# Mutational analysis of a minibinder against a Clostridium DUF1540 protein

The target is a DUF1540 domain-containing protein from Clostridium. Its binding site is a helical surface rich in leucine and phenylalanine, bordered by loops that offer aromatic side chains, basic side chains and backbone groups.

Target sequence: MSKKLRCGAEHCYNNVNNFCIANVIHVGGTDAYTSPETACNTFVEKTDIRGTSHFINRNLLGGFRQLFSHQTVEMAPRVDCDAENCTYNVNKICGAEYVEIHGENATTSEKTQCETFR

Starting minibinder, 79 residues: SKRIARMFIRLLKEALKGKPLSKKVKKDLKEVIRLAKAYENDEISEYELMERMADIGNKDPQLHEAMMEAIHKGVKLRQ

Modelled complex:
């Protein structure tokens, strides 16, 4: 399991302070050989009502910790990942110590990617 | 801080404004407000406030949604 995750997909409902407050995310990319071929399938845009229905996968306490601290608070979901070609993939679970998800302007899962892919 | 807790409660109430609220949601909201007052009066710690609000929100879908809205707005406003 990764110990740290940063996420640049600021339009995602789970993004608070560039950290992901989901308990688990799923990264797609079964046949991926490069970062752009991966995607965060857990992404849901802040305006999408589907985000409100996933509250069980949301670390609400983590969200409060981000709100009450002026400094960013390190937190990370478990990362399940289909990208078995990635060196960090251990039986479809990410073992990287640091995961970076890009997608600053993403409004869909397909516009996100795992930059940590190696 | 106490200022952030007051801001959160204001934003939470705004997120629920005009929505139909069941007896359970009204009860849970009252408890959140009570906890915030307890924190204001130094009766509980900031961490205890956060923990107990999260416990309530994890068992109340409508309040959970409103809490998330308040958190998103609050993070942007707390500069």

Binder helices 1, 3 and 4 surround target Leu60, Leu61, Phe64, Leu67 and Phe68, and helix 4 also reaches the loops bearing target Tyr13, Lys46, Phe55 and Arg58. All structures and binding effects described here are computed, not measured. Each variant is made from and compared with the parent, the best design at that point. Mutations always refer to the binder.

## 1. Leu49Arg/Gly57Tyr

In helix 3, Leu49 rests against target Phe68, while Gly57 grazes target Leu60. The variant is predicted to bind far worse and is discarded. No reliable bound structure emerges, so its contacts are unknown. A charge beside the phenylalanine or a bulky ring in place of glycine could be responsible, but the effects are not separated.

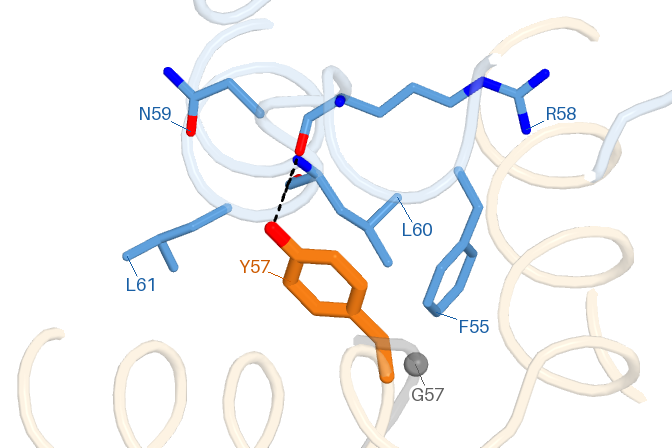
Gly57Tyr near target Phe55, Arg58, Leu60 and Leu61, with the old residue in gray, the new in orange and target residues in blue. In every panel, a dashed line is a polar contact in that particular model; some don't hold up in repeat predictions, and the text doesn't count them.

## 2. Ser1Ala/Arg78Gln

Ser1, at the N-terminus, brushes target Phe68. Arg78, in helix 4, hydrogen-bonds to the target backbone at Gln66, Leu67 and Ser69. Predicted binding is worse, and the parent stays. Ala1 remains marginal, while Gln78 keeps only the bond to Leu67. A shorter, neutral side chain probably serves this backbone less well, although Ser1Ala may contribute.

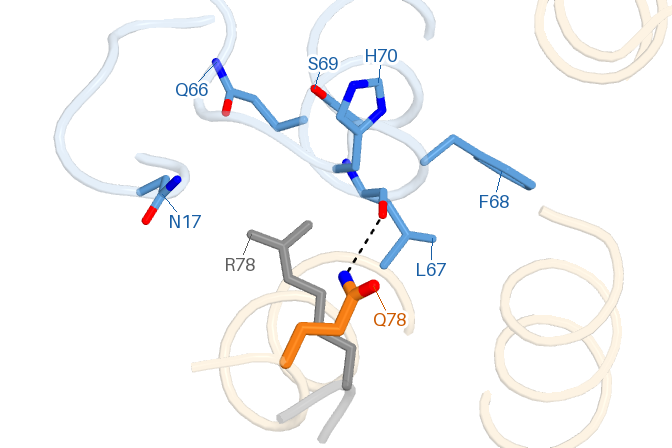
Arg78Gln beside target Gln66, Leu67 and Ser69.

## 3. Glu46Leu/His64Met

Glu46 in helix 3 contacts target Phe68, and His64 in helix 4 lies against target Phe55, Arg58 and Leu60. This pair is predicted to bind worse and is dropped. Both new residues keep those partners, but several other contacts lapse, including that of binder Met53 with target Phe68. The more hydrophobic side chains may disturb neighboring packing, though neither can be singled out.

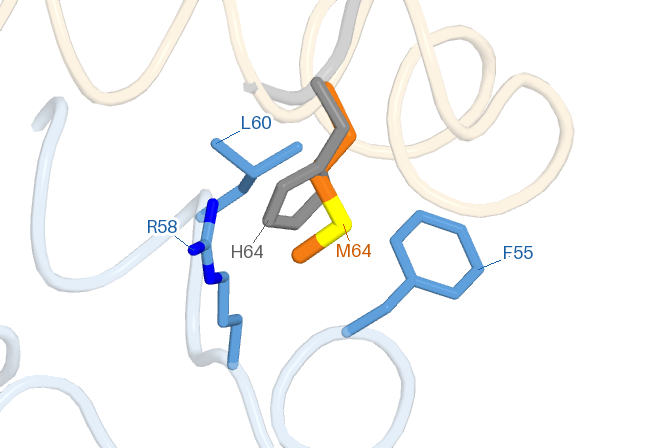
His64Met among target Phe55, Arg58 and Leu60.

## 4. Phe8Val

Phe8 projects from helix 1 onto target Phe64 and Leu67. With valine here, the design is predicted to bind better and becomes the parent. Val8 gives up both partners and contacts target Phe68 instead. A compact hydrophobic group may fit more easily among the target's large rings. Binder Lys76 also no longer sits close to target Lys46, which could ease charge repulsion.

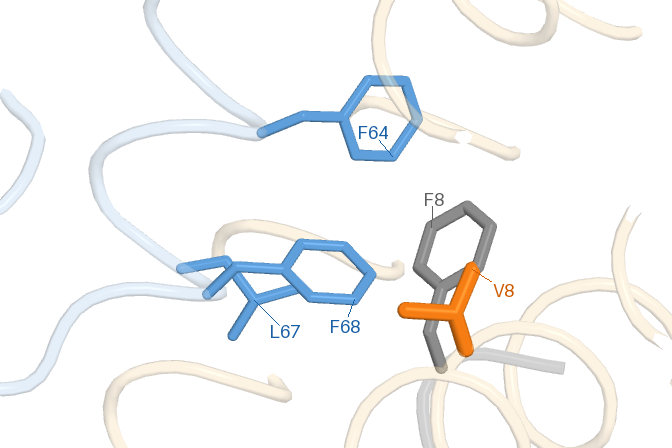
Phe8Val with target Phe64, Leu67 and Phe68.

## 5. Arg78Lys

In the new parent, Arg78 hydrogen-bonds to the backbone of target Gln66, Leu67 and Ser69 and also leans on Leu67. The lysine variant is predicted to bind better and is carried forward. Lys78 preserves all these interactions, unlike the earlier glutamine. A long, positive side chain plausibly suits the exposed carbonyls where the target helix ends, but the contacts do not explain the advantage over arginine.

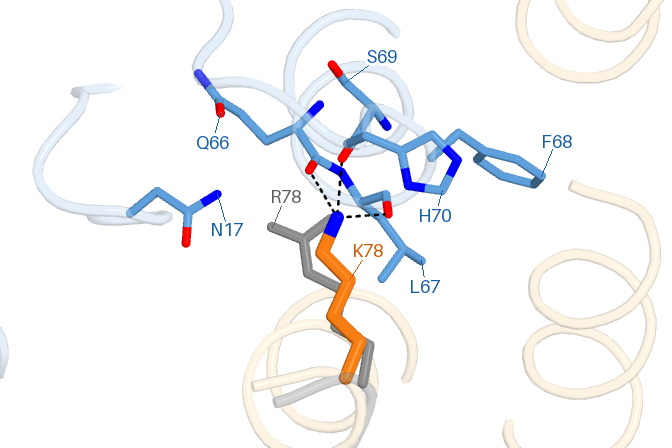
Arg78Lys beside target Gln66, Leu67 and Ser69.

## 6. Arg52Lys

Arg52 in helix 3 has no persistent contact with the target. Predicted binding is essentially unchanged, so the parent is retained. Lys52 likewise finds no regular partner, consistent with a charge-preserving exchange outside the interface.

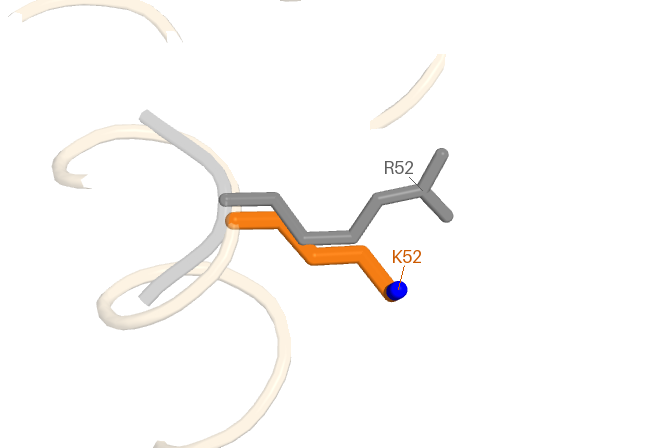
Arg52Lys, with no target residue near enough to show.

## 7. Glu51His/His64Asp

Glu51 in helix 3 only skims target Leu61, while His64 in this parent contacts target Arg58 and Leu60. The combination is predicted to bind far worse and is rejected. His51 now rests on Leu61, and Asp64 contacts target Phe55 and forms a salt bridge with Arg58. Stripping water from a carboxylate in these partly hydrophobic surroundings may cost more than the bridge returns. His51 could also contribute, as could the return of binder Lys76 toward target Lys46.

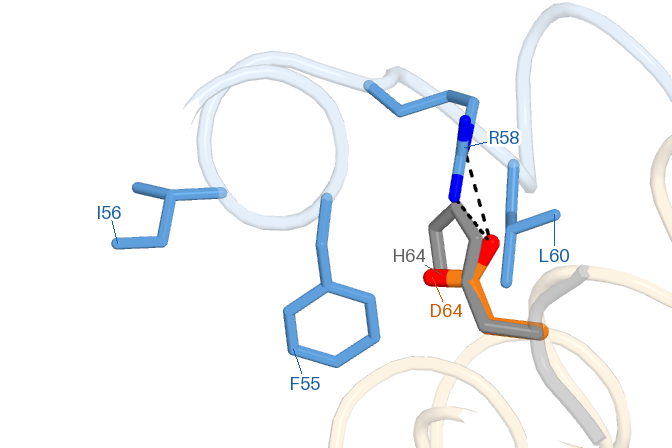
His64Asp with target Phe55, Arg58 and Leu60.

## 8. Gly74Ile

Gly74 in helix 4 makes only glancing contact with target Leu67. Isoleucine makes predicted binding far worse, and glycine is kept. Ile74 and binder Ile71 now contact Leu67, but binder Val75 and Lys78 stop packing against it, and Val8 loses target Phe68. The added bulk appears to displace existing packing.

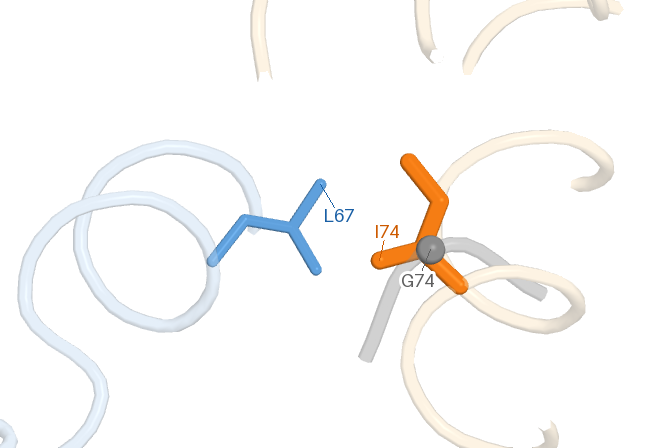
Gly74Ile facing target Leu67.

## 9. Met50Ile

Met50 reaches from helix 3 across target Phe64, Arg65 and Phe68. The variant is predicted to bind far worse and is set aside. Ile50 still meets both rings but loses Arg65. Methionine's long, flexible chain probably follows this surface in a way that a shorter, β-branched one cannot, although both are hydrophobic.

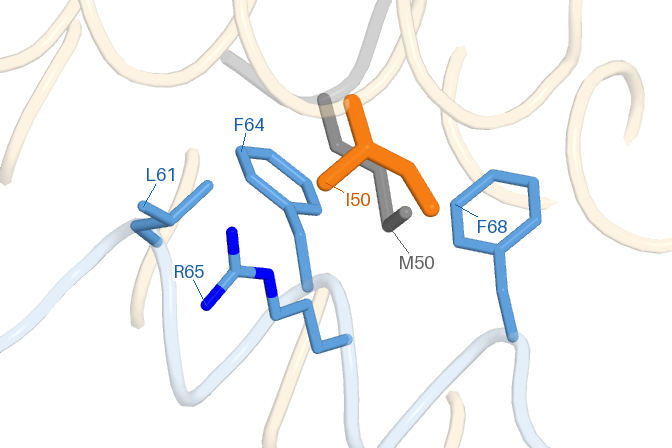
Met50Ile with target Phe64, Arg65 and Phe68.

## 10. Ala5Met/Glu46Pro

Ala5 in helix 1 and Glu46 in helix 3 both touch target Phe68. The resulting design is predicted to bind far worse, leaving the parent in place. Met5 maintains the contact, but Pro46 does not, and binder Val8 and Met53 also lose the ring. Methionine may crowd Phe68, or proline may alter the beginning of helix 3.

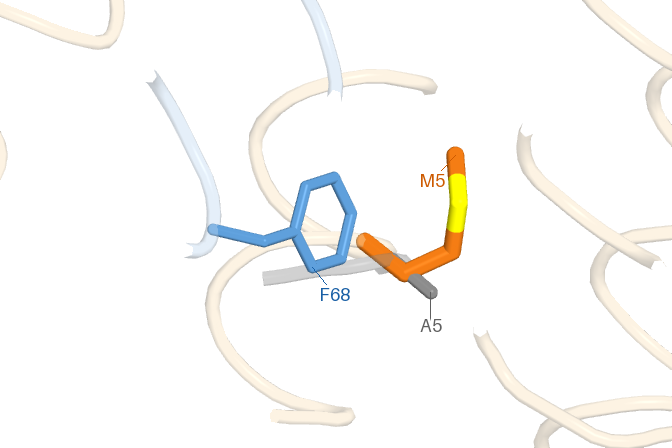
Ala5Met next to target Phe68.

## 11. Met68Ile

From helix 4, Met68 contacts target Tyr13, Ile21, Arg58 and Leu60. Binding is predicted to be far worse with isoleucine, which is not retained. Ile68 no longer reaches Ile21, and binder His72 stops packing against Tyr13. New contacts, including a hydrogen bond from binder Glu65 to Tyr13, apparently do not compensate. As at position 50, reach and flexibility seem to matter.

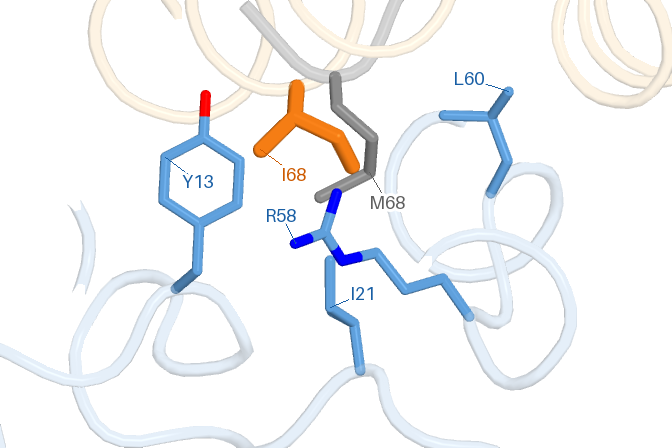
Met68Ile among target Tyr13, Ile21, Arg58 and Leu60.

## 12. Leu49Ile/Asp60Asn

Leu49 in helix 3 contacts target Phe68, whereas Asp60, in the loop before helix 4, has no regular target partner. The variant is predicted to bind better, and both mutations join the parent. Neither Ile49 nor Asn60 touches the target consistently, so the contacts do not explain the gain. An effect of either mutation on the binder's own structure is possible.

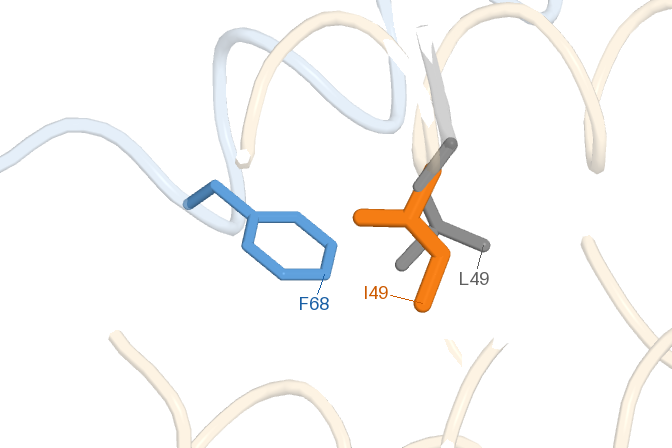
Leu49Ile near target Phe68.

## 13. Ala54Phe

Ala54 in helix 3 nestles against target Leu60, Leu61 and Phe64. The phenylalanine variant is predicted to bind far worse and is discarded. Its placement on the target is too uncertain to assign contacts. A space that accommodates a methyl group probably cannot take an aromatic ring.

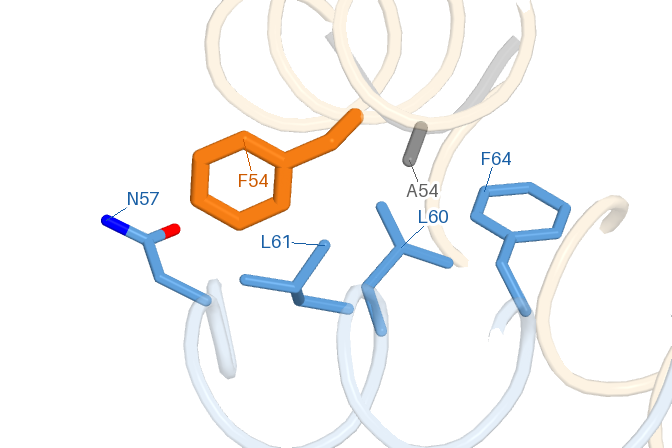
Ala54Phe with target Leu60, Leu61 and Phe64.

## 14. His72Glu

His72 in helix 4 hydrogen-bonds to the backbone of target Tyr13 and lies against Tyr13 and Lys46. Predicted binding becomes far worse, so histidine stays. Glu72 instead contacts target Val16 and makes a backbone hydrogen bond with target Asn17, without forming a salt bridge to Lys46. Binder Val8 and Ala54 lose target Phe68 and Phe64, respectively. Glutamate lacks histidine's ring and side-chain hydrogen-bond donor, and losing that anchor may shift the wider interface.

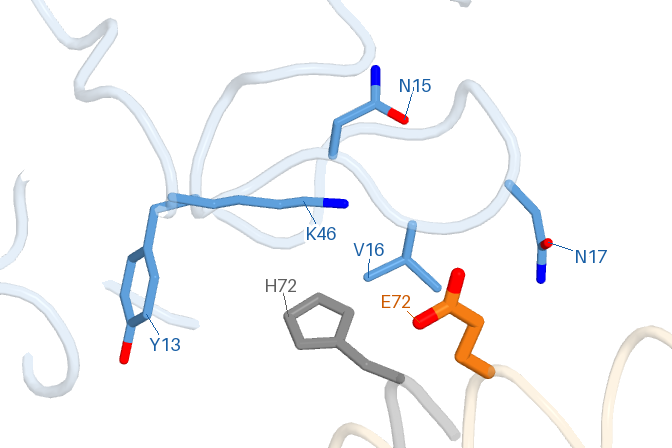
His72Glu near target Tyr13, Val16, Asn17 and Lys46.

## 15. Arg52Lys

This helix 3 mutation recurs in the parent that now carries Leu49Ile/Asp60Asn, where Arg52 still lacks a regular target partner. The variant is predicted to bind about as well as the parent and is not adopted. Lys52 remains outside the interface, and binder Glu65 loses its contact with target Thr52 at little apparent cost.

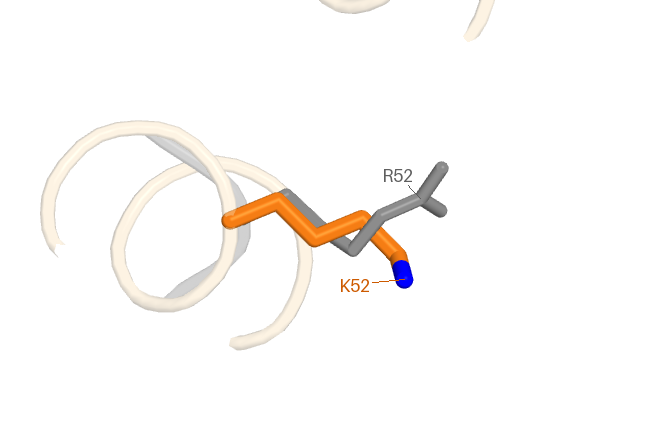
Arg52Lys, with no target residue within drawing distance.

## 16. Ala5Ile/Met50Ser

Ala5 touches target Phe68, and Met50 spans target Phe64, Arg65 and Phe68. The double mutant is predicted to bind worse and is dropped. Ile5 keeps its contact, while Ser50 retains Phe64 and Arg65 but loses Phe68. Like isoleucine before it, serine covers only part of methionine's surface, which may explain the decline. New contacts, such as binder Ile49 with Phe68, might cushion the loss, and the share due to Ala5Ile is unresolved.

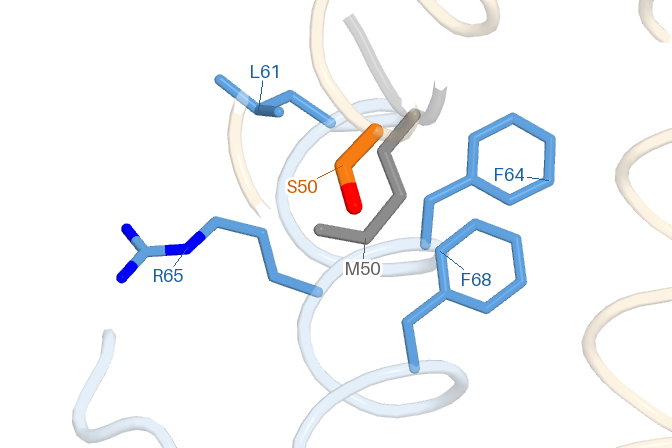
Met50Ser with target Phe64, Arg65 and Phe68.

## 17. Ile4Tyr

Ile4 in helix 1 lies against target Leu67 and Phe68. Tyrosine leaves predicted binding about the same, and the parent is kept. Tyr4 retains Phe68 and trades Leu67 for target His70, suggesting that this edge of the interface has room for a larger side chain.

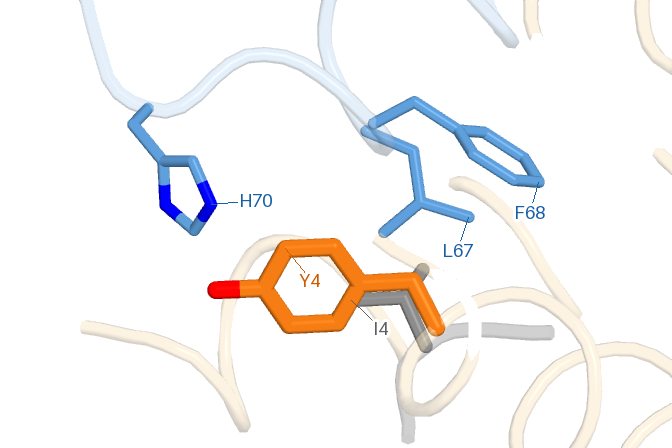
Ile4Tyr beside target Leu67, Phe68 and His70.

## Final design and target preferences

The best design is variant 12, which carries Phe8Val/Leu49Ile/Asp60Asn/Arg78Lys and is predicted to bind far better than the starting minibinder. Its interface is modelled with confidence.

Final sequence: SKRIARMVIRLLKEALKGKPLSKKVKKDLKEVIRLAKAYENDEISEYEIMERMADIGNKNPQLHEAMMEAIHKGVKLKQ

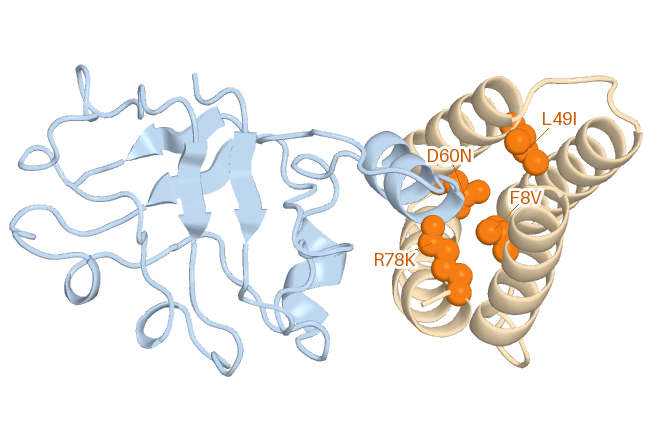
The final complex, with the target in pale blue, the binder in pale orange and side chains that differ from the start as orange spheres.

The predictions favor a closely fitted hydrophobic surface around target Leu60, Leu61, Phe64, Leu67 and Phe68. On the binder, long, flexible methionines are preferred at position 50, spanning target Phe64, Arg65 and Phe68, and at position 68, reaching target Ile21. Small residues suit binder positions 54 and 74, and valine is preferred to phenylalanine at position 8. Binder Met53, Met67, Ile71 and Val75 add to this surface but are not tested, while position 4 accepts isoleucine or tyrosine.

Around this core, the predictions favor side chains that hydrogen-bond to the target backbone: binder His72 at target Tyr13, and binder Lys78 at target Gln66, Leu67 and Ser69. They also support keeping binder Ala5, Glu46, Gly57 and His64 and adopting Leu49Ile/Asp60Asn, although that evidence comes only from paired mutations.

The main changes to avoid in the binder are bulk at positions 54 and 74, shorter or β-branched replacements for Met50 and Met68, and an acidic residue at position 72 or, less certainly, 64. In these models, a new contact or salt bridge is not enough to improve binding, and is best weighed against what it displaces.